Target, an acyl-CoA thioesterase from Oscillospiraceae (possibly one domain of it): MNETLVTVRYAETDRMGIVHHAVYPVWYEEGRSAYFRALGLPYSAIEELGLFTPLSQLGCKFVRSCTYEDVLTVRTVIERLTPARIRFGYAVLRQGEMSPISTGFTEHGFVGRDMRPLSVKKCFPQLWQQLEKAAAADADLDLTRPTDR
Starting design, a 64-residue minibinder: MSEEEKLEELVSMFKDVYGDETEKTKEALKLFKELAADALENEPGKSLLQIFFDASSEAYEIIQ

Every structure and outcome below is computed, resting on how favorably a model judges the interface, and none has been measured.

Trial 1: S57D

What happens when Ser57, in the binder's third helix, becomes aspartate? The mutation swaps a small, neutral side chain for a negatively charged one.

Prediction: S57D is expected to help. In the starting design, the backbone of Ser57 hydrogen-bonds to the target's Arg80. Asp57 keeps that bond and adds salt bridges to the target's Arg80 and Arg85, while the binder's Phe53 loses its backbone hydrogen bond to Arg85. The likely reason is charge: an acid suits a spot beside two arginines. S57D is carried forward into the parent sequence.

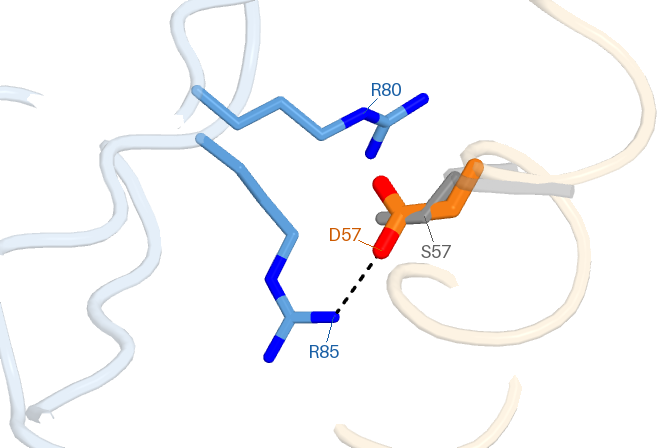
S57D in close-up, with the old side chain in gray, the new one in orange, and the target's Arg80 and Arg85 in blue. These views use one predicted model apiece and draw its polar contacts as dashes; some don't hold up in repeat predictions, and the text doesn't count them.

Trial 2: F53W

Phe53 sits one turn before Asp57 in the third helix. What does the larger, two-ring side chain of tryptophan do in its place?

Prediction: F53W is expected to help, and it joins the parent sequence. Phe53 touches the target's Ala84, Arg85, Gly109, Val111 and Pro117. Trp53 keeps Arg85 and Gly109 but exchanges the others for Pro54 and Ser56. Nearby, the binder's Asp57 now also lies against Arg85, while Asp54 gives up its salt bridge with that arginine. A plausible reading is that the bigger aromatic surface reaches a part of the target that phenylalanine does not.

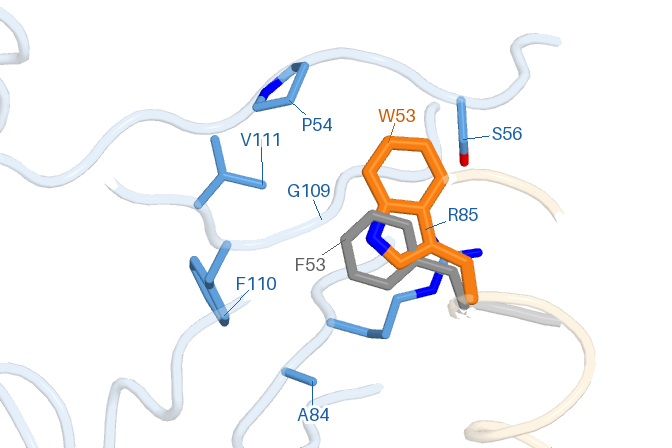
F53W in close-up, with the target's Pro54, Ser56, Ala84, Arg85, Gly109, Phe110 and Val111 drawn.

Trial 3: S56G

Can the third helix take a glycine at position 56, where the parent sequence has serine? The mutation removes the side chain altogether, and glycine generally makes a helix more flexible.

Prediction: S56G is expected to help, so glycine is kept in the parent sequence. The contacts offer little explanation. Neither Ser56 nor Gly56 holds a steady contact with the target, and the only listed change is at the binder's Tyr18, in the first helix, which moves from the target's Pro83 to its neighbor Ala84. Why that should favor the design is unclear.

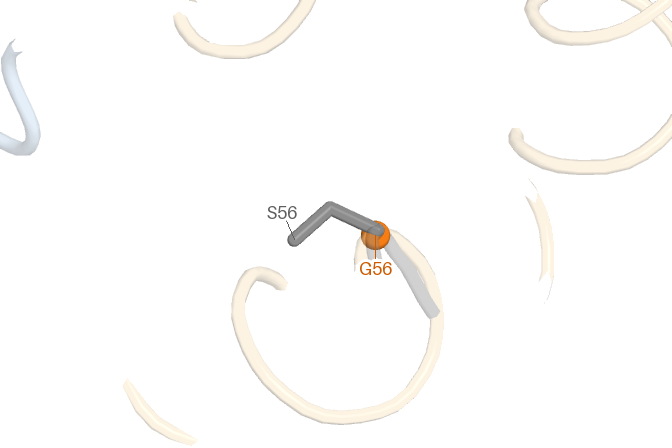
S56G in close-up, with no target residue near enough to be drawn.

Trial 4: E9D

Glu9 lies in the binder's first helix. Does it matter if this acid is replaced by aspartate, which has the same charge on a shorter side chain?

Prediction: E9D is expected to make little difference, and the parent sequence keeps Glu9. Glutamate forms a salt bridge with the target's Arg116, and so does aspartate. Around it, the binder's Met13 gains contact with Arg116 while Asp16 loses its own salt bridge there. The near-even result fits the fact that the charge at position 9 is unchanged.

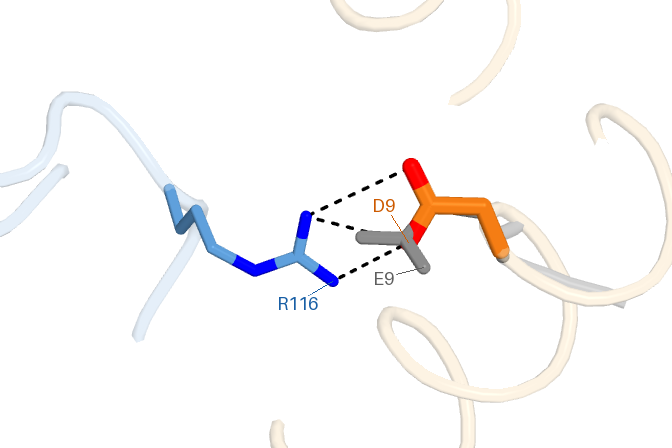
E9D in close-up, with the target's Arg116 drawn.

Trial 5: Y60L

Tyr60 is near the end of the third helix. What if its aromatic ring and hydroxyl give way to leucine, which is greasy but branched and smaller?

Prediction: Y60L is expected to hurt badly, and the parent sequence is unchanged. Tyr60 rests against the target's Thr82 and Pro83, whereas Leu60 has no steady contact with the target. Other binder residues lose ground too: Tyr18 leaves Ala84, Leu49 leaves Val111 and Trp53 leaves Pro54. Asp54 does regain a salt bridge with Arg85, evidently without making up the difference. The probable cause is that leucine cannot replace the broad aromatic ring.

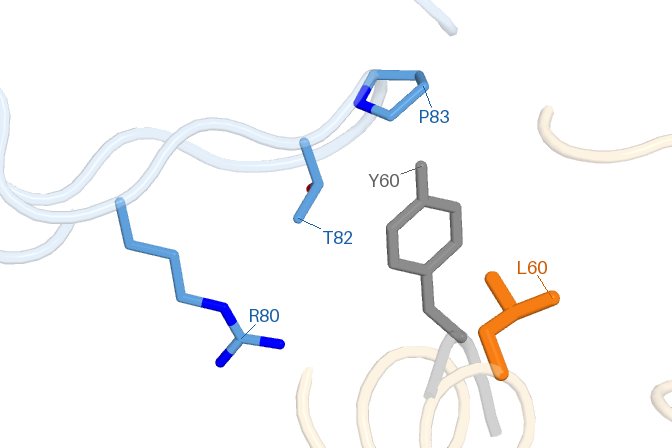
Y60L in close-up, with the target's Arg80, Thr82 and Pro83 drawn.

Trial 6: Q50F

Gln50, in the third helix, is polar and uncharged. Would a large aromatic phenylalanine serve better at this position?

Prediction: Q50F is expected to hurt badly, so Gln50 stays in the parent sequence. The glutamine has no steady contact with the target, while Phe50 gains one with Ser56. Elsewhere on the binder, Tyr18 loses Ala84 and Leu49 loses Val111. One inference is that a hydrophobic side chain is a poor match for the polar serine, so the added contact brings little benefit.

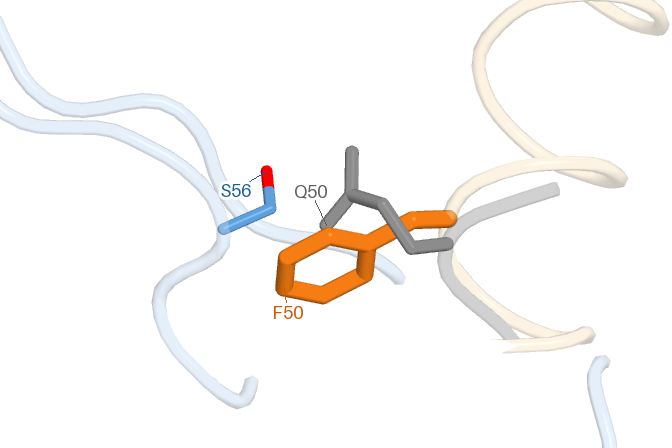
Q50F in close-up, with the target's Ser56 drawn.

Trial 7: T25Q

Thr25 belongs to the second helix. What follows from giving it the longer, still uncharged side chain of glutamine?

Prediction: T25Q is expected to leave binding about the same, and the parent sequence keeps threonine. Neither residue makes a steady contact with the target, and no other contact is listed as changing. The simplest inference is that this position is too far from the interface for a swap between two polar residues to matter much.

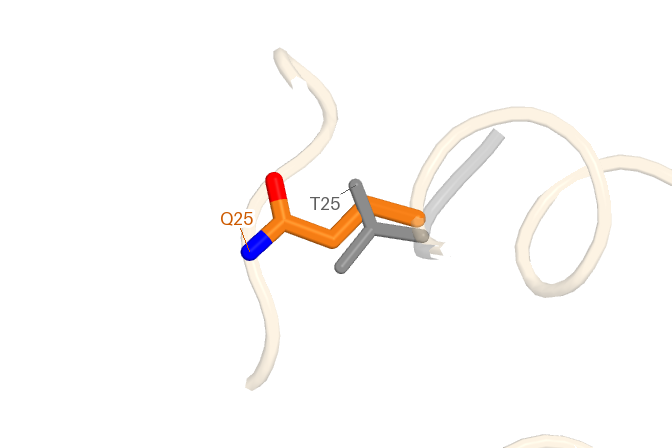
T25Q in close-up, with no target residue near enough to be drawn.

Trial 8: Y60M

Position 60 is tested with methionine in place of tyrosine. Can a long, flexible, hydrophobic side chain do the work of an aromatic one?

Prediction: Y60M is expected to hurt, and Tyr60 remains in the parent sequence. Its contacts with the target's Thr82 and Pro83 disappear, and Met60 finds no steady replacement. No other contact is listed as changing, so the loss is confined to this position. The likely lesson is that hydrophobic character alone is not enough here, and that the flat aromatic ring is what holds on to this patch.

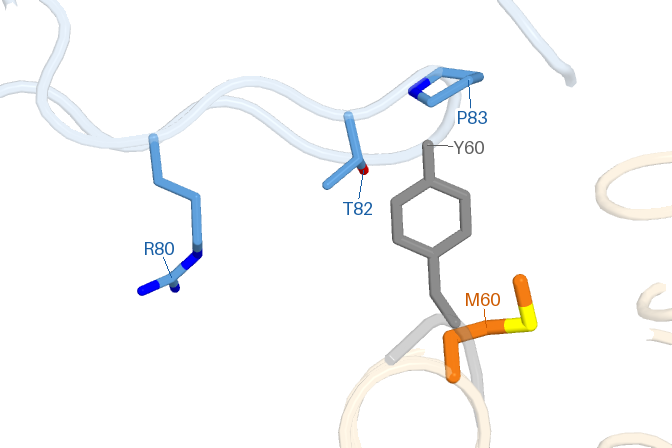
Y60M in close-up, with the target's Arg80, Thr82 and Pro83 drawn.

Trial 9: E61H

Glu61 follows Tyr60 in the third helix. How does the design fare when this negatively charged residue becomes histidine, which has a ring and is usually neutral or partly positive?

Prediction: E61H is expected to hurt, leaving the parent sequence as it was. Glu61 forms a salt bridge with the target's Arg80, while His61 makes no steady contact. Losing the attraction between opposite charges may contribute, but this comparison alone cannot show that it is the cause.

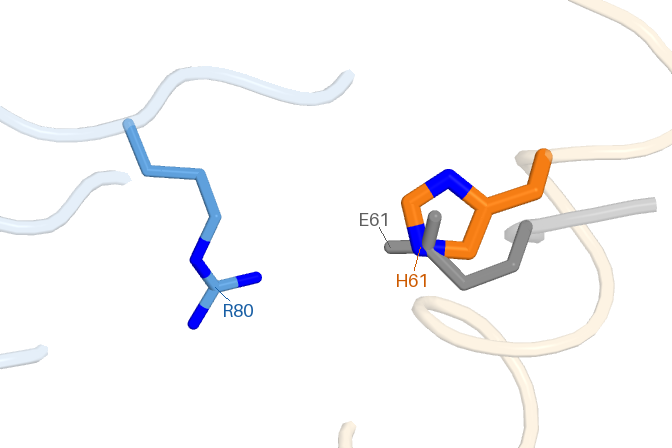
E61H in close-up, with the target's Arg80 drawn.

Trial 10: D57Y

Asp57 came into the parent sequence with the first trial. What if it is replaced by tyrosine, giving up the charge for a large aromatic side chain?

Prediction: D57Y is expected to hurt badly, so Asp57 is retained. The aspartate both touches and forms a salt bridge with the target's Arg85. Tyr57 touches more residues, namely Arg80, Thr82 and Arg85, but has no charge to pair with the arginines. The binder's Trp53 and Asp54 gain bonds to Arg85, while Tyr18 loses Ala84 and Leu49 loses Val111. The likeliest reason is the missing negative charge, which extra surface does not replace.

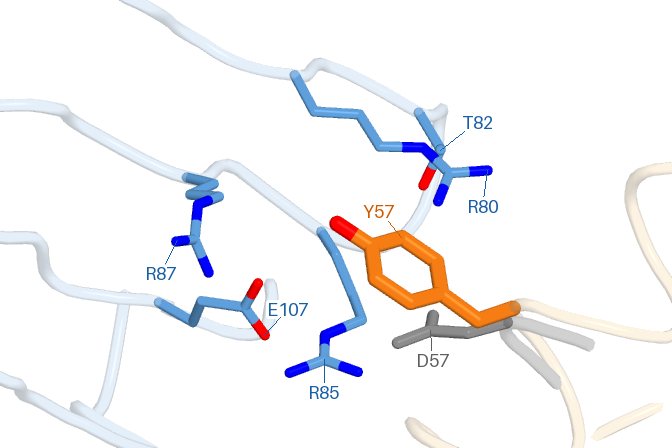
D57Y in close-up, with the target's Arg80, Thr82, Arg85, Arg87 and Glu107 drawn.

Trial 11: E61R

At position 61, what does a full reversal of charge do, from glutamate to arginine?

Prediction: E61R is expected to make almost no difference, and the parent sequence keeps Glu61. This is surprising on charge grounds, since the salt bridge with the target's Arg80 is lost and Arg61 makes no steady contact in its place. Histidine at this position loses the same bridge yet fares worse, so the bridge alone does not decide the outcome. The contacts do not explain the gap between the two mutations.

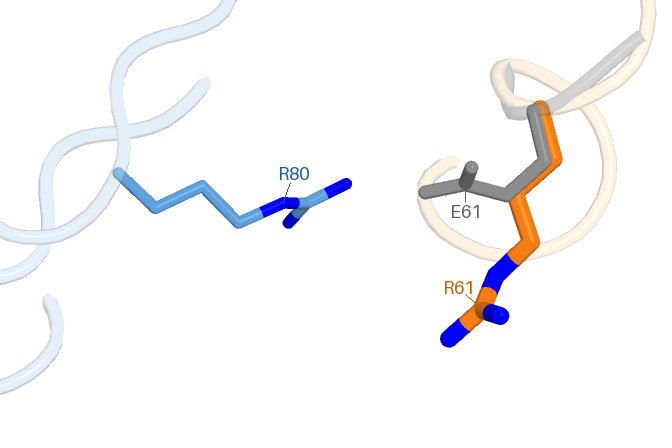
E61R in close-up, with the target's Arg80 drawn.

Trial 12: F52Y

Phe52 is in the third helix, beside Trp53. Does adding one hydroxyl group, which turns it into tyrosine, change the picture?

Prediction: F52Y is expected to hurt, and Phe52 stays in the parent sequence. Both side chains rest against the target's Pro117, so the direct contact survives. The one listed loss is between the binder's Leu49 and the target's Val111. A cautious inference is that the polar hydroxyl is unwelcome in a largely hydrophobic spot.

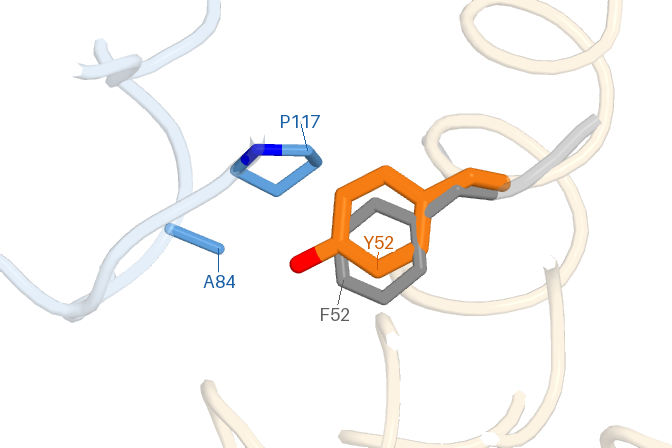
F52Y in close-up, with the target's Ala84 and Pro117 drawn.

Trial 13: W53E

Trp53 entered the parent sequence in the second trial. With arginine nearby on the target, could a negatively charged glutamate work at this position instead?

Prediction: W53E is expected to hurt badly, and the tryptophan is kept. Trp53 covers the target's Pro54, Ser56, Arg85 and Gly109, but Glu53 touches only Arg85, with no salt bridge listed. The binder's Asp54 gains a salt bridge with Arg85, while Tyr18 loses Ala84 and Glu61 loses Arg80. The probable cause is the loss of a large aromatic surface that a small charged side chain cannot supply.

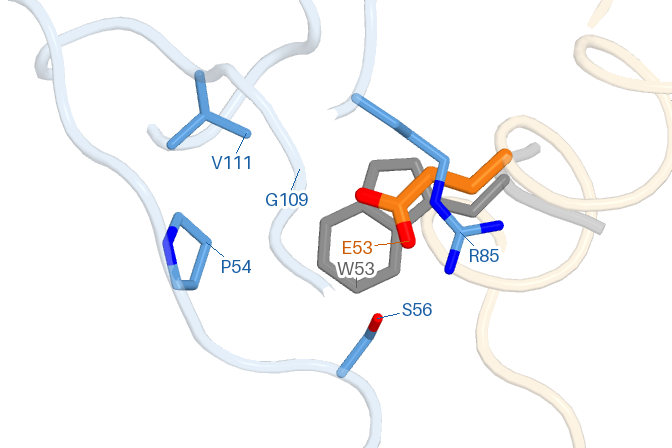
W53E in close-up, with the target's Pro54, Ser56, Arg85, Gly109 and Val111 drawn.

Trial 14: V17W

Val17 is a compact hydrophobic residue in the first helix. What happens if it becomes tryptophan, the bulkiest side chain available?

Prediction: V17W is expected to hurt badly, so the parent sequence keeps valine. Val17 sits against the target's Pro117, Leu118 and Ser119. Trp17 holds all three, adds Pro83 and Ala84, and gains hydrogen bonds to Leu118 and Lys122. Yet the binder's Tyr18 loses Ala84, Leu49 loses Val111 and Glu61 loses Arg80, even as Trp53 and Asp54 gain bonds to Arg85. Perhaps the added bulk shifts the rest of the interface, costing more than the new contacts return.

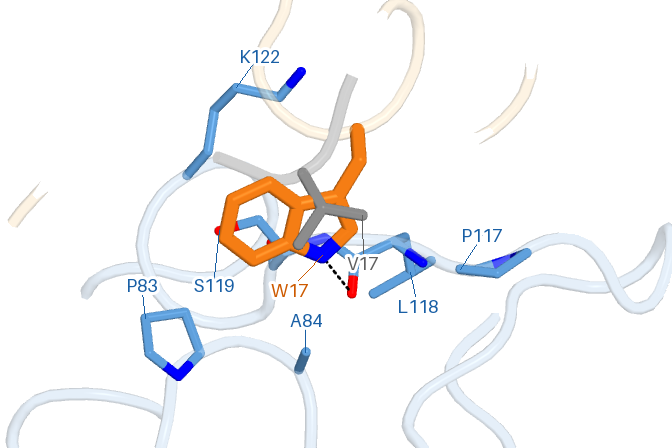
V17W in close-up, with the target's Pro83, Ala84, Pro117, Leu118, Ser119 and Lys122 drawn.

Trial 15: W53V

How much of the tryptophan's role at position 53 can valine fill, being hydrophobic but small and without a ring?

Prediction: W53V is expected to hurt badly, and Trp53 stays. Of the tryptophan's contacts with the target's Pro54, Ser56, Arg85 and Gly109, Val53 keeps only Arg85. Neighboring binder residues partly fill in, with Leu49 reaching Pro54 and Gln50 reaching Ser56, but Leu49 gives up Val111 and Pro117, and Tyr18 gives up Ala84. Size is the likely issue: valine is too small to cover the same area.

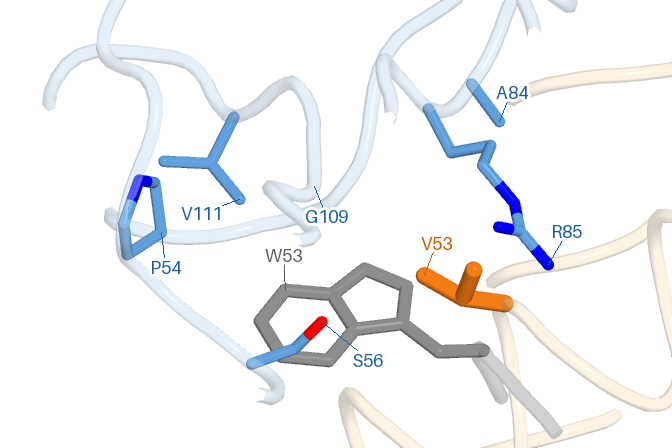
W53V in close-up, with the target's Pro54, Ser56, Ala84, Arg85, Gly109 and Val111 drawn.

Trial 16: Q50M

Gln50 and methionine are similar in length, but methionine is hydrophobic. Is that change in polarity enough to matter?

Prediction: Q50M is expected to hurt, and the parent sequence retains glutamine. Like phenylalanine before it, Met50 gains contact with the target's Ser56, and the binder's Tyr18 and Leu49 lose Ala84 and Val111. Asp57 gains a salt bridge with Arg80, which does not rescue the design. The shared inference is that a hydrophobic side chain suits this position poorly.

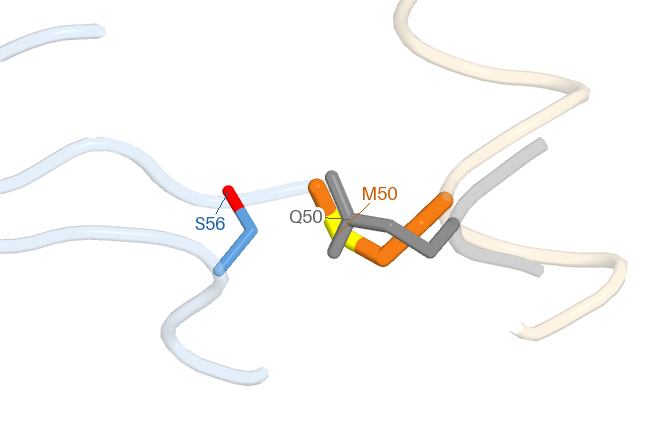
Q50M in close-up, with the target's Ser56 drawn.

Trial 17: L49I

Leu49 is in the third helix. Does it matter if the same number of carbons is arranged differently, as isoleucine?

Prediction: L49I is expected to be roughly neutral, and the parent sequence keeps leucine. Leu49 touches the target's Val111 and Pro117, while Ile49 keeps only Pro117. The two side chains are alike in size and greasiness, which probably explains why so little changes. The contact with Val111 therefore seems dispensable on its own.

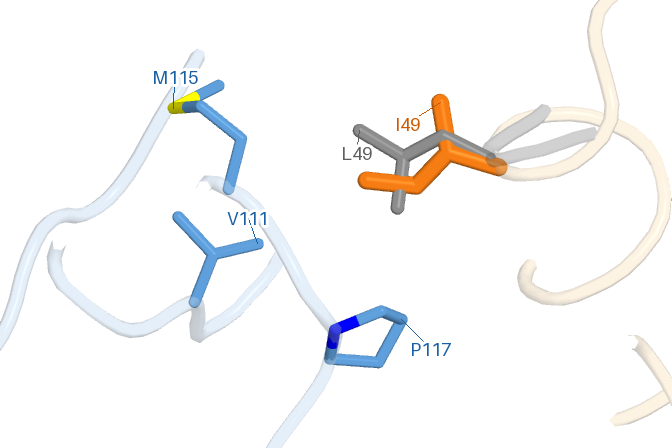
L49I in close-up, with the target's Val111, Met115 and Pro117 drawn.

Trial 18: W53F

What if position 53 returns to its original phenylalanine, now with Asp57 and Gly56 in place?

Prediction: W53F is expected to hurt, so Trp53 is kept. Phe53 retains the target's Arg85 and Gly109 and regains Val111 and Pro117, but loses Pro54 and Ser56. The binder's Tyr18 also loses Ala84, and Glu61 loses its salt bridge with Arg80. The ring is still aromatic, so the larger size of tryptophan is the probable advantage.

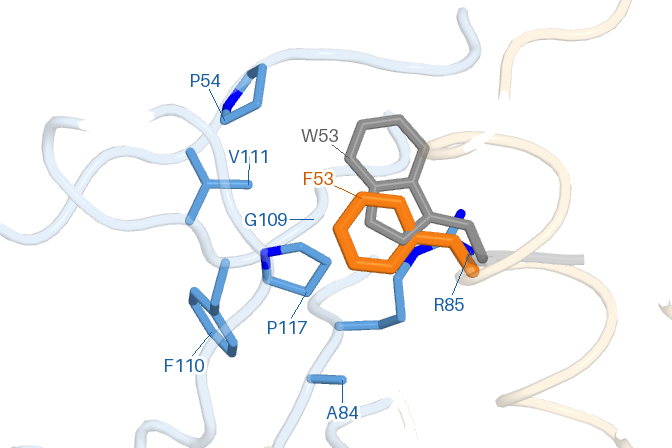
W53F in close-up, with the target's Pro54, Ala84, Arg85, Gly109, Phe110, Val111 and Pro117 drawn.

Trial 19: D57S

What does the design lose or gain if Asp57 goes back to the original serine, with Trp53 and Gly56 in place?

Prediction: D57S is expected to hurt badly, and the parent sequence keeps aspartate. The salt bridge with the target's Arg85 gives way to a hydrogen bond from Ser57. The binder's Asp54 gains a salt bridge with the same arginine, but Tyr18 loses Ala84. As with tyrosine at this position, the missing negative charge is the likeliest reason.

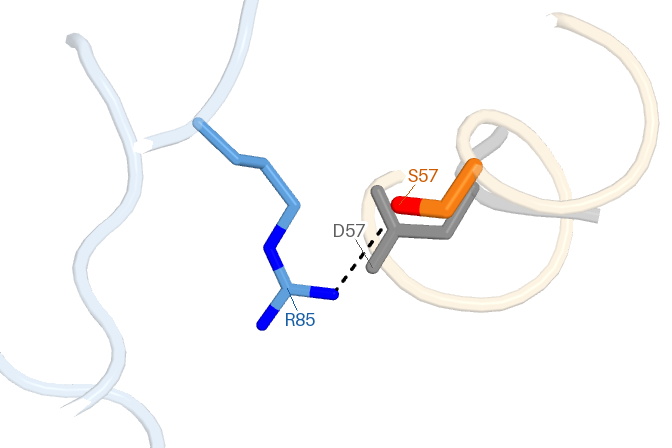
D57S in close-up, with the target's Arg85 drawn.

The best design

Which sequence does the run end on? It is the starting design with S57D, F53W and S56G, and it is predicted to be far better than the start.

Final design: MSEEEKLEELVSMFKDVYGDETEKTKEALKLFKELAADALENEPGKSLLQIFWDAGDEAYEIIQ

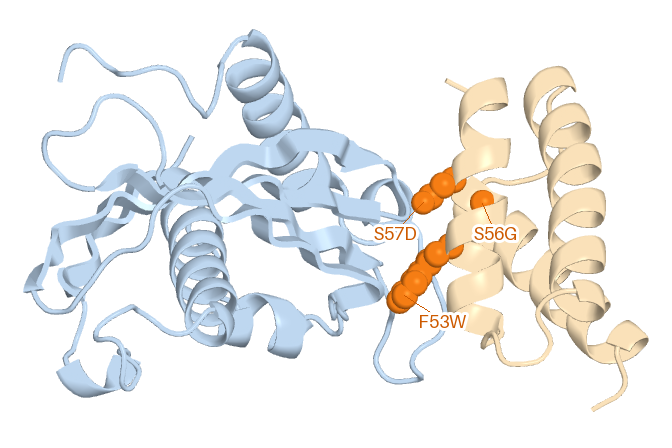
The whole final complex, with the target in pale blue, the binder in pale orange, and the side chains that differ from the start as orange spheres.

What this target wants from a binder

Which positions carry the interface? The predictions favor a third helix with a negative charge at position 57, facing the target's Arg85. Serine and tyrosine both do much worse there. They also favor large aromatic residues at two places. Position 53 wants tryptophan, with phenylalanine weaker and valine or glutamate far weaker. Position 60 wants tyrosine over leucine or methionine, to cover Thr82 and Pro83.

What suits the hydrophobic patch around the target's Pro117? Phenylalanine at 52 is favored over tyrosine, and compact valine at 17 over tryptophan. At 49, leucine and isoleucine serve about equally well. At position 9, either acid can pair with Arg116.

What should be avoided? The predictions disfavor hydrophobic residues at position 50, even though they gain a contact with Ser56. More contacts do not guarantee a better design, as V17W and D57Y also show.

What stays uncertain? Glycine at 56 is favored without a clear reason. At 61, arginine matches glutamate while histidine does not, so the salt bridge with Arg80 cannot be called essential.